The binder covers a patch of short helical stretches and loops on a DUF1643 domain-containing protein from Actinomycetota. This surface is rich in arginine, with histidine, phenylalanine and small nonpolar side chains in between. The binder is a 63-residue minibinder whose second and third helices face the target, followed by an acidic tail.

Target sequence: MAVNQLRLLAVLLNPPRSTSGARTLGAVQRAAAVLGFGDLTIANLFADRTMDVIELNHLDSHSPWPANQSQIATQLSLADGVLAGWGVAGASGAFRCERARRAQWLYTAAAAAGHETIWMVGGEPRHPSRWHQFVADAHGRTPGGSFEERLAHVLVAVPTPAPAAGRTPLPAAVSPRAQLGEKRPTRPVARSL

Starting binder: SLLERIRDELRQFEGSDDYDAYLQAYFRLSDAIGPSRELDREFYRLGAQFFPEIDDYDDDDYR

This is the structural model for those sequences.
């Protein structure tokens, strides 16, 4: 284990399919730097190493979620901090429900690994590709400043949400799936998840 | 018009490989005219043209 570098695990939504993902990666790298992490690993709630667009739209056809869970749990045990950025806006009902389910699993796994807080931009798991919009508002600071300076004002260590207790029965059509993405632009030491 | 002012500022990045400068132009516009849906839409639209590696697929706020 590298003793001199703090490790950040960023858990996002899904890997980029048709682009480098440079906007997202660049934003997360800036957050890691602002928070003092020298190593960055990116994981995704919906990860498929050989994805196509049809697979994301058909939750039942995605690769097994349990393998993704195992890899994320390993990375949680290695991480010094966790950042949540899988998005806050709703999509289709089935996709939105599955995202919420996987997020709840992540919170439970993070707590089990000893993470008492999770980093979030503005206190919610906003996706890094939208952080520039959020920080464009001054949020009580003087207008101006670099992206890093703006992020420093809004990065919040949120108490790790409690697991859902007394859960109601699941809606129909909720199913576990996704693989970790392998196609990331990397900056610090990256682990393939 | 407001839209023309936004486009004039952002259009200078056609052919650029400097996304950080494009992002700083976005912040300057936002500081000058305030948050607006028009600014956000043009930023993404021209950004996709000038920096074609940007993928809306990763951004759930556009779904």
């Amino acid at each position: 284990m590298a003793v001199n570098q703090l490790r950040l695990l960023a858990v996002l939504l899904n890997p980029p399919r048709s682009t480098s993902g440079a906007r997202t990666l660049g934003a997360v790298q800036r957050a890691a730097a602002v928070l003092g992490f020298g190593d960055l690993t990116i994981a995704n709630l919906f990860a498929d190493r050989t994805m196509d667009v049809i697979e994301l739209n058909h939750l039942d056809s995605h690769s097994p979620w349990p393998a993704n869970q195992s890899q994320i749990a390993t990375q949680l045990s290695l991480a010094d901090g966790v950042l949540a950025g899988w998005g806050v806006a709703g999509a289709s009902g089935a996709f939105r429900c599955e995202r919420a389910r996987r997020a709840q699993w992540l919170y439970t796994a993070a707590a089990a690994a000893g993470h008492e807080t999770i980093w979030m931009v503005g206190g919610e798991p906003r996706h890094p590709s939208r952080w520039h919009q959020f920080v464009a508002d001054a949020h009580g600071r003087t207008p101006g400043g670099s992206f890093e300076e703006r992020l420093a004002h809004v990065l919040v260590a949120v108490p790790t949400p409690a697991p859902a207790a007394g859960r109601t029965p699941l809606p129909a059509a909720v199913s576990p799936r996704a693989q970790l993405g392998e196609k990331r632009p990397t900056r610090p030491v990256a682990r393939s998840l | 018009s407001l839209l023309e002012r936004i486009r004039d500022e952002l259009r200078q990045f056609e052919g650029s490989d400097d996304y950080d400068a494009y992002l700083q132009a976005y912040f300057r516009l936002s500081d000058a005219i305030g948050p607006s849906r028009e600014l956000d839409r043009e930023f993404y639209r021209l950004g996709a043209q000038f920096f074609p590696e940007i993928d809306d697929y990763d951004d759930d706020d556009y779904r």

All structures and binding outcomes here are computed, and none has been checked by experiment.

## Design 1: L23K/D31P

With L23K/D31P, predicted binding falls far below that of the starting design. On binder helix 2, Leu23 rests against the target's His132 and Phe147, while Asp31 pairs with Arg150 and hydrogen-bonds to the Gly144 backbone. The variant cannot be placed reliably. Lysine brings charge to a nonpolar contact, and proline removes a charge and may distort the helix, so either could be responsible.

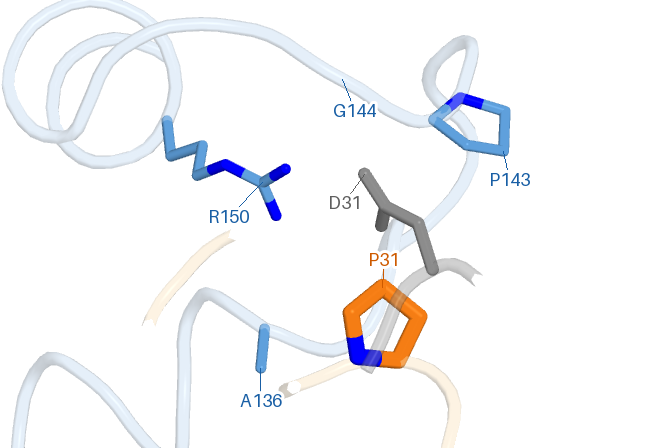
D31P, laid onto the earlier pose, near target Ala136, Gly144 and Arg150, with the old side chain gray, the new one orange and target residues blue. These views use one predicted model apiece and draw its polar contacts as dashes; the text follows the consensus of the predictions, so the two can differ.

## Design 2: D20Q/Y26F

D20Q/Y26F is expected to lower affinity sharply. Binder Asp20 forms a salt bridge with target Arg30, and Tyr26 lies against His132 and Ala136. These modest helix 2 changes remove a charge and a hydroxyl, yet no dependable pose emerges. Their effects cannot be separated.

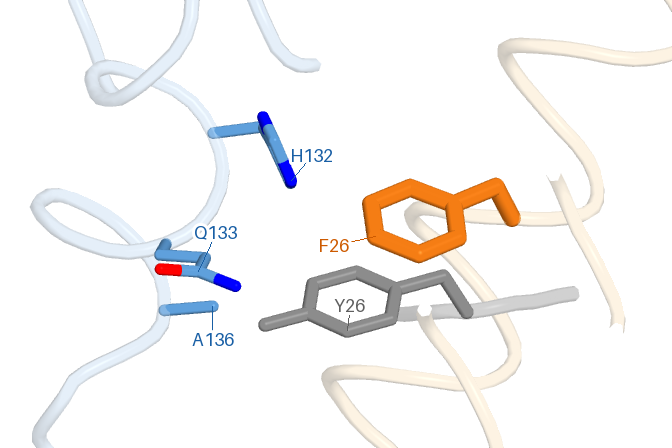
Y26F beside target His132, Gln133 and Ala136.

## Design 3: D31I

For D31I, the computed verdict is a large loss. Isoleucine can make neither the salt bridge to target Arg150 nor the side-chain hydrogen bond to Gly144, and the binder's placement becomes uncertain. As this is the only mutation, Asp31's polar contacts probably help anchor helix 2.

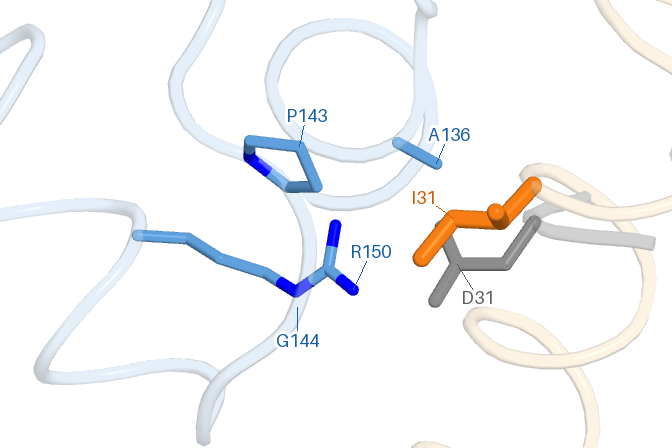
D31I beside target Ala136, Gly144 and Arg150.

## Design 4: Y26R/Y62R/R63Y

The Y26R/Y62R/R63Y variant looks like a much worse binder than the starting design in the prediction, with no settled pose. In the binder's tail, Tyr62 only grazes target Gln133 and Arg63 has no stable partner. Losing the Tyr26 ring against His132 and Ala136 is therefore a likely cause, though it is not isolated.

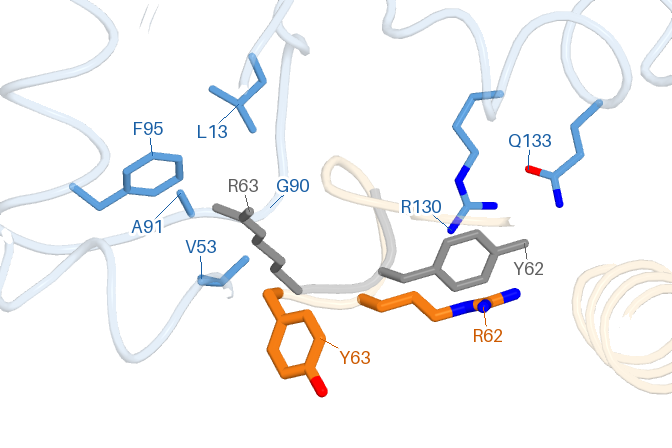
Y62R/R63Y near target Leu13, Phe95, Arg130 and Gln133.

## Design 5: Y57W

With Y57W, predicted binding improves over the starting design. Tyr57 in the tail lies against target Arg17, whereas tryptophan meets Arg23 in a shifted pose. Its broad ring plausibly suits arginine's flat, charged end.

Binder Ile54 now reaches Ala22, Asp56 hydrogen-bonds to the Thr24 backbone, and the Tyr62 backbone bonds to Arg130. Binder Tyr44 gives up its packing against Arg23 and Gln133, so the gain may reflect the whole rearrangement. Y57W is carried forward.

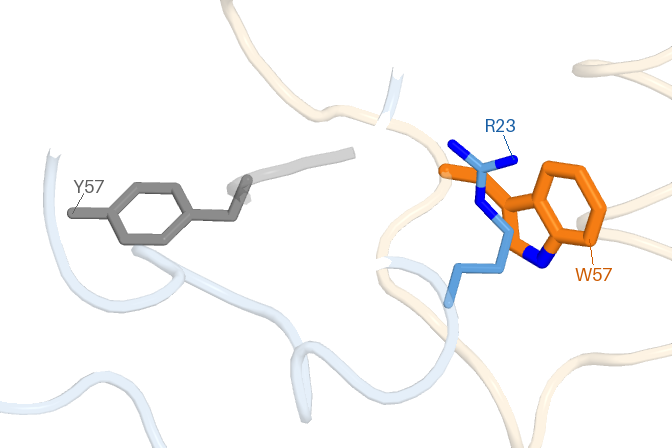
Y57W beside target Arg23, with the old binder laid onto the new pose.

## Design 6: L23K/Y26R/Y62K

L23K/Y26R/Y62K is expected to weaken affinity greatly relative to the best design so far. Binder Leu23 and Tyr26 both touch target His132, and the Tyr62 backbone bonds to Arg130. The variant has no trustworthy pose. Added positive charge probably suits this arginine-rich surface poorly, especially where it replaces nonpolar packing.

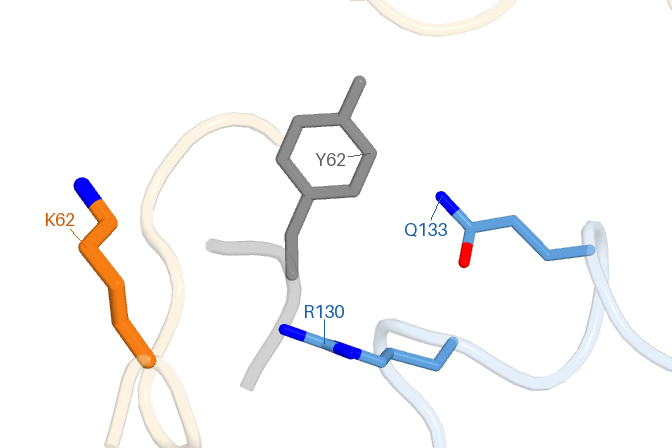
Y62K, laid onto the earlier pose, near target Arg130 and Gln133.

## Design 7: Y26D/Y44E/D59E

The predicted verdict on Y26D/Y44E/D59E is a heavy loss against the best design so far. The pose shifts, and binder Asp26 only brushes target His132, where tyrosine covers both His132 and Ala136. On helix 3, Glu44 trades tyrosine's contacts with His132 and the Ser129 backbone for an Arg130 salt bridge and a Gln133 hydrogen bond.

Tail residue 59 stays marginal, while the binder's Ile54 loses Ala22 and its Tyr62 loses Arg130. The new polar contacts apparently cannot offset these losses.

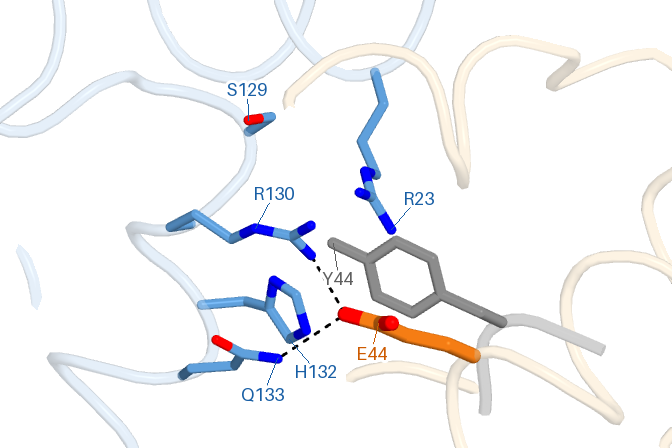
Y44E among target Arg23, Ser129, Arg130, His132 and Gln133.

## Design 8: D31F/Y62M

D31F/Y62M is modelled as a far worse binder than the best design so far, and its position is unresolved. Phenylalanine cannot keep binder Asp31's salt bridge with target Arg150, echoing D31I. Methionine could in principle retain Tyr62's backbone bond to Arg130, making position 31 the likelier cause.

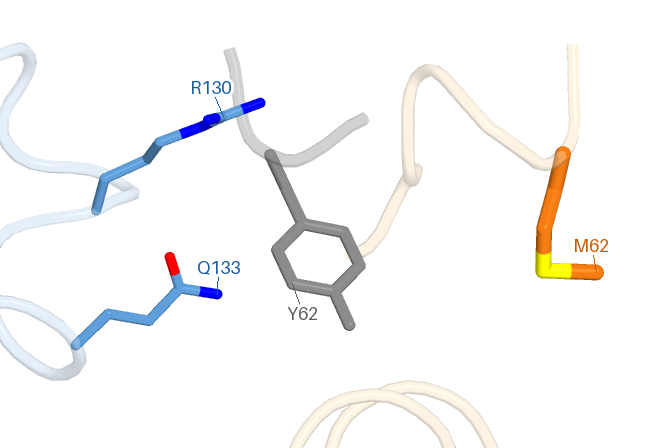
Y62M, laid onto the earlier pose, near target Arg130 and Gln133.

## Design 9: S30K

With S30K, computed binding deteriorates steeply versus the best design so far. On helix 2, Ser30 scarcely meets target Ala136, while lysine packs against it and forms a salt bridge with Asp137. Binder Tyr44 also gains Gln133, and Tyr62 gains His127.

However, binder Phe27 loses His132 and Tyr62 loses its backbone bond to Arg130. The longer side chain may disturb the surrounding fit, though the contacts do not clearly explain so large a drop.

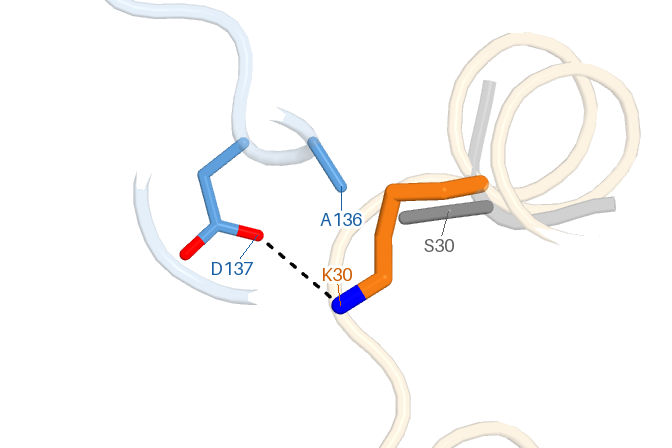
S30K beside target Ala136 and Asp137.

## Design 10: Y19F/D20N/L23V

Y19F/D20N/L23V is expected to reduce affinity substantially, and it yields no credible pose. In the best design so far, binder Tyr19 touches target Arg23, Asp20 pairs with Arg30, and Leu23 meets His132 and Phe147. Removing a hydroxyl, a charge and some nonpolar reach together may leave helix 2 too little grip.

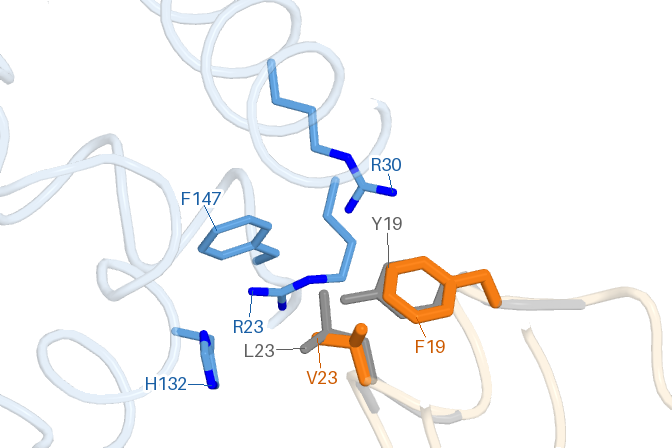
Y19F/L23V, laid onto the earlier pose, near target Arg23, Arg30, His132 and Phe147.

## Design 11: Y44D/I54Y

For Y44D/I54Y, the computed verdict is a gain over the best design so far. Binder Asp44 replaces tyrosine's Ser129 and His132 contacts with salt bridges to target Arg23 and Arg130. In the tail, Tyr54 keeps isoleucine's packing against Ala22 and Arg23 and adds a hydrogen bond from its backbone to Arg23. Binder Asp60 also pairs with Arg130, while Tyr62 lets go of it.

Charge matching and aromatic packing could both contribute. Glu44 also reaches Arg130 in design 7, but there it accompanies the loss of Tyr26. Both mutations are carried forward.

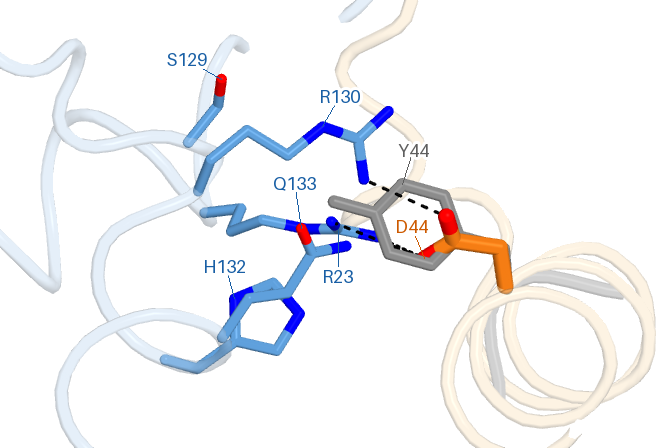
Y44D among target Arg23, Ser129, Arg130, His132 and Gln133.

## Design 12: F27Y/Y62R

The F27Y/Y62R variant looks like a worse binder than the best design so far in the model. On helix 2, Tyr27 keeps phenylalanine's contacts with target Val135, Ala136, Phe147 and Arg150 but loses His132. Arg62 merely skims Asn14, replacing a tyrosine with no stable partner, and binder Asp44 loses its Arg23 salt bridge. The hydroxyl may fit this largely nonpolar site poorly, although Arg62 could also contribute.

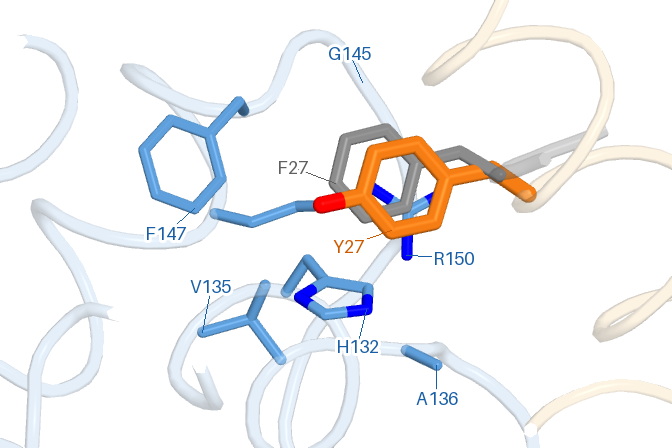
F27Y among target His132, Val135, Ala136, Phe147 and Arg150.

## Design 13: L10F/F27L/D55F

With L10F/F27L/D55F, predicted binding improves over the best design so far. Position 10, on binder helix 1, makes no lasting target contact with either residue. Leu27 retains target Ala136, Phe147 and Arg150 while giving up His132 and Val135, so full coverage there seems unnecessary.

In the tail, Phe55 lies against Arg23, whereas Asp55 only grazes Thr19. Binder Glu53 gains a backbone-to-backbone hydrogen bond with Ala22, and Asp56 loses Arg23 and Thr24. Another ring beside Arg23 is a plausible benefit, but no mutation is isolated. All three are carried forward.

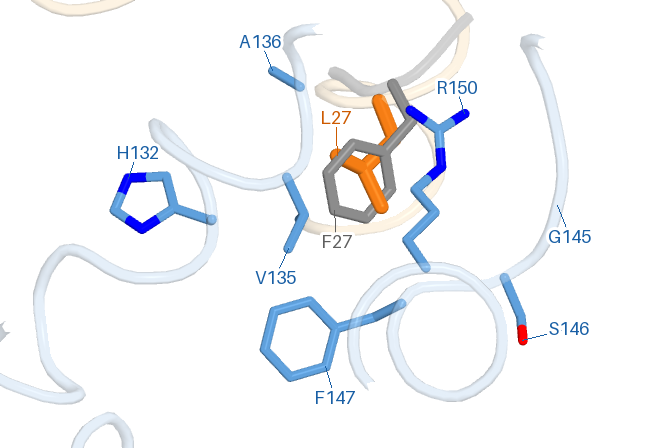
F27L among target His132, Val135, Ala136, Phe147 and Arg150.

## Design 14: L27Y/D56T/R63D

L27Y/D56T/R63D is expected to bind far more weakly than the best design so far, and no reliable pose is found. Tyrosine replaces binder Leu27 against target Ala136, Phe147 and Arg150. In the tail, Asp56 bonds to the Arg17 backbone and touches Thr19, while Arg63 packs and hydrogen-bonds with His127. Tyr27 again accompanies a decline, but either tail change could deepen it.

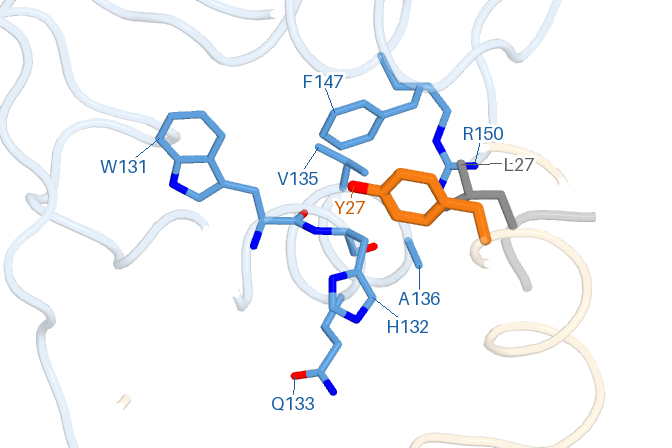
L27Y among target His132, Ala136, Phe147 and Arg150.

## Design 15: D20Y

The predicted verdict on D20Y is a large loss against the best design so far. Binder Asp20 now forms salt bridges with target Arg30 and Arg187, and with tyrosine the pose becomes uncertain. Together with the earlier glutamine and asparagine variants, this suggests that the negative charge matters.

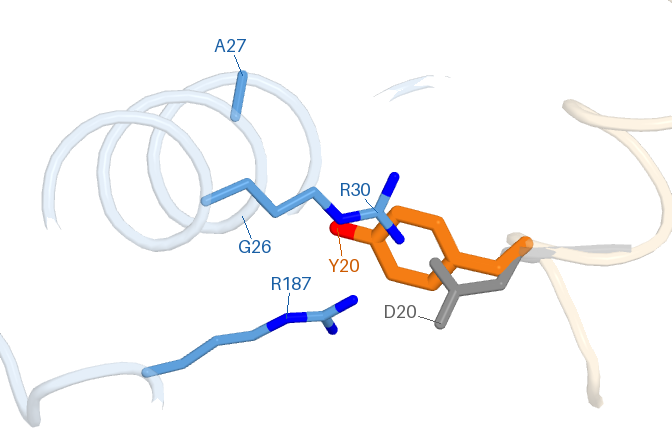
D20Y, laid onto the earlier pose, near target Arg30 and Arg187.

## Design 16: L23Y

L23Y is modelled as a much worse binder than the best design so far, with no well-defined placement. Binder Leu23 fits against target His132 and Phe147, where tyrosine may be too bulky or polar. The earlier lysine and valine variants are consistent with a site selective for leucine's shape and chemistry, though both carry other mutations.

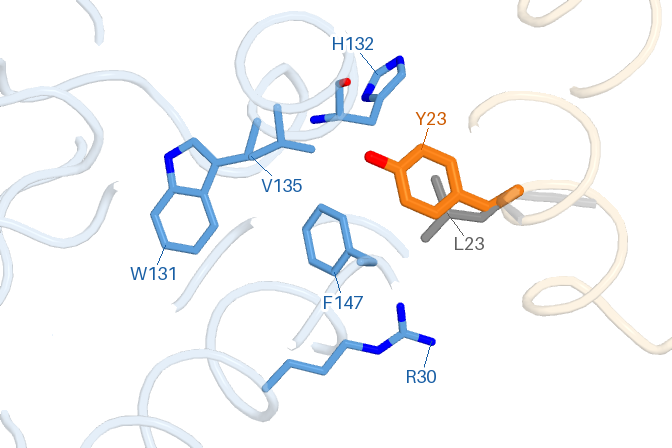
L23Y, laid onto the earlier pose, among target Arg30, His132, Val135 and Phe147.

## What the target favors

The best design overall is design 13, which carries L10F/F27L/Y44D/I54Y/D55F/Y57W relative to the start. It is predicted to bind far better than the starting design, with a confidently modelled interface.

Final binder: SLLERIRDEFRQFEGSDDYDAYLQAYLRLSDAIGPSRELDREFDRLGAQFFPEYFDWDDDDYR

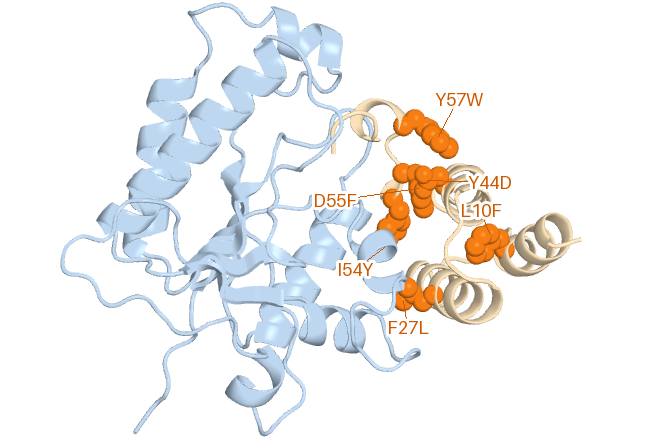
The final complex, with the target pale blue, the binder pale orange and side chains that differ from the start as orange spheres.

The predictions favor a nonpolar center on binder helix 2, flanked by acids. Leu23, Tyr26 and Leu27 cover the target's His132, Ala136 and Phe147, with phenylalanine also workable at 27. Asp20 pairs with Arg30 and Arg187, and Asp31 with Arg150. Single mutations give the clearest support for keeping Asp20, Leu23 and Asp31.

Elsewhere, the models favor acids and rings around the target's arginines. Binder Asp44 pairs with Arg23 and Arg130, Asp60 joins it at Arg130, and Tyr54 and Phe55 lie against Arg23. Tryptophan at 57 improves predicted binding when introduced alone, although it is not among the final design's main contacts.

The predictions argue against neutralizing Asp20 or Asp31, and against tyrosine at 23 or lysine at 30. Evidence from combined mutations also discourages charged residues at 23 or 26 and tyrosine at 27. A new salt bridge does not guarantee a predicted gain, particularly when the packing around His132 loosens.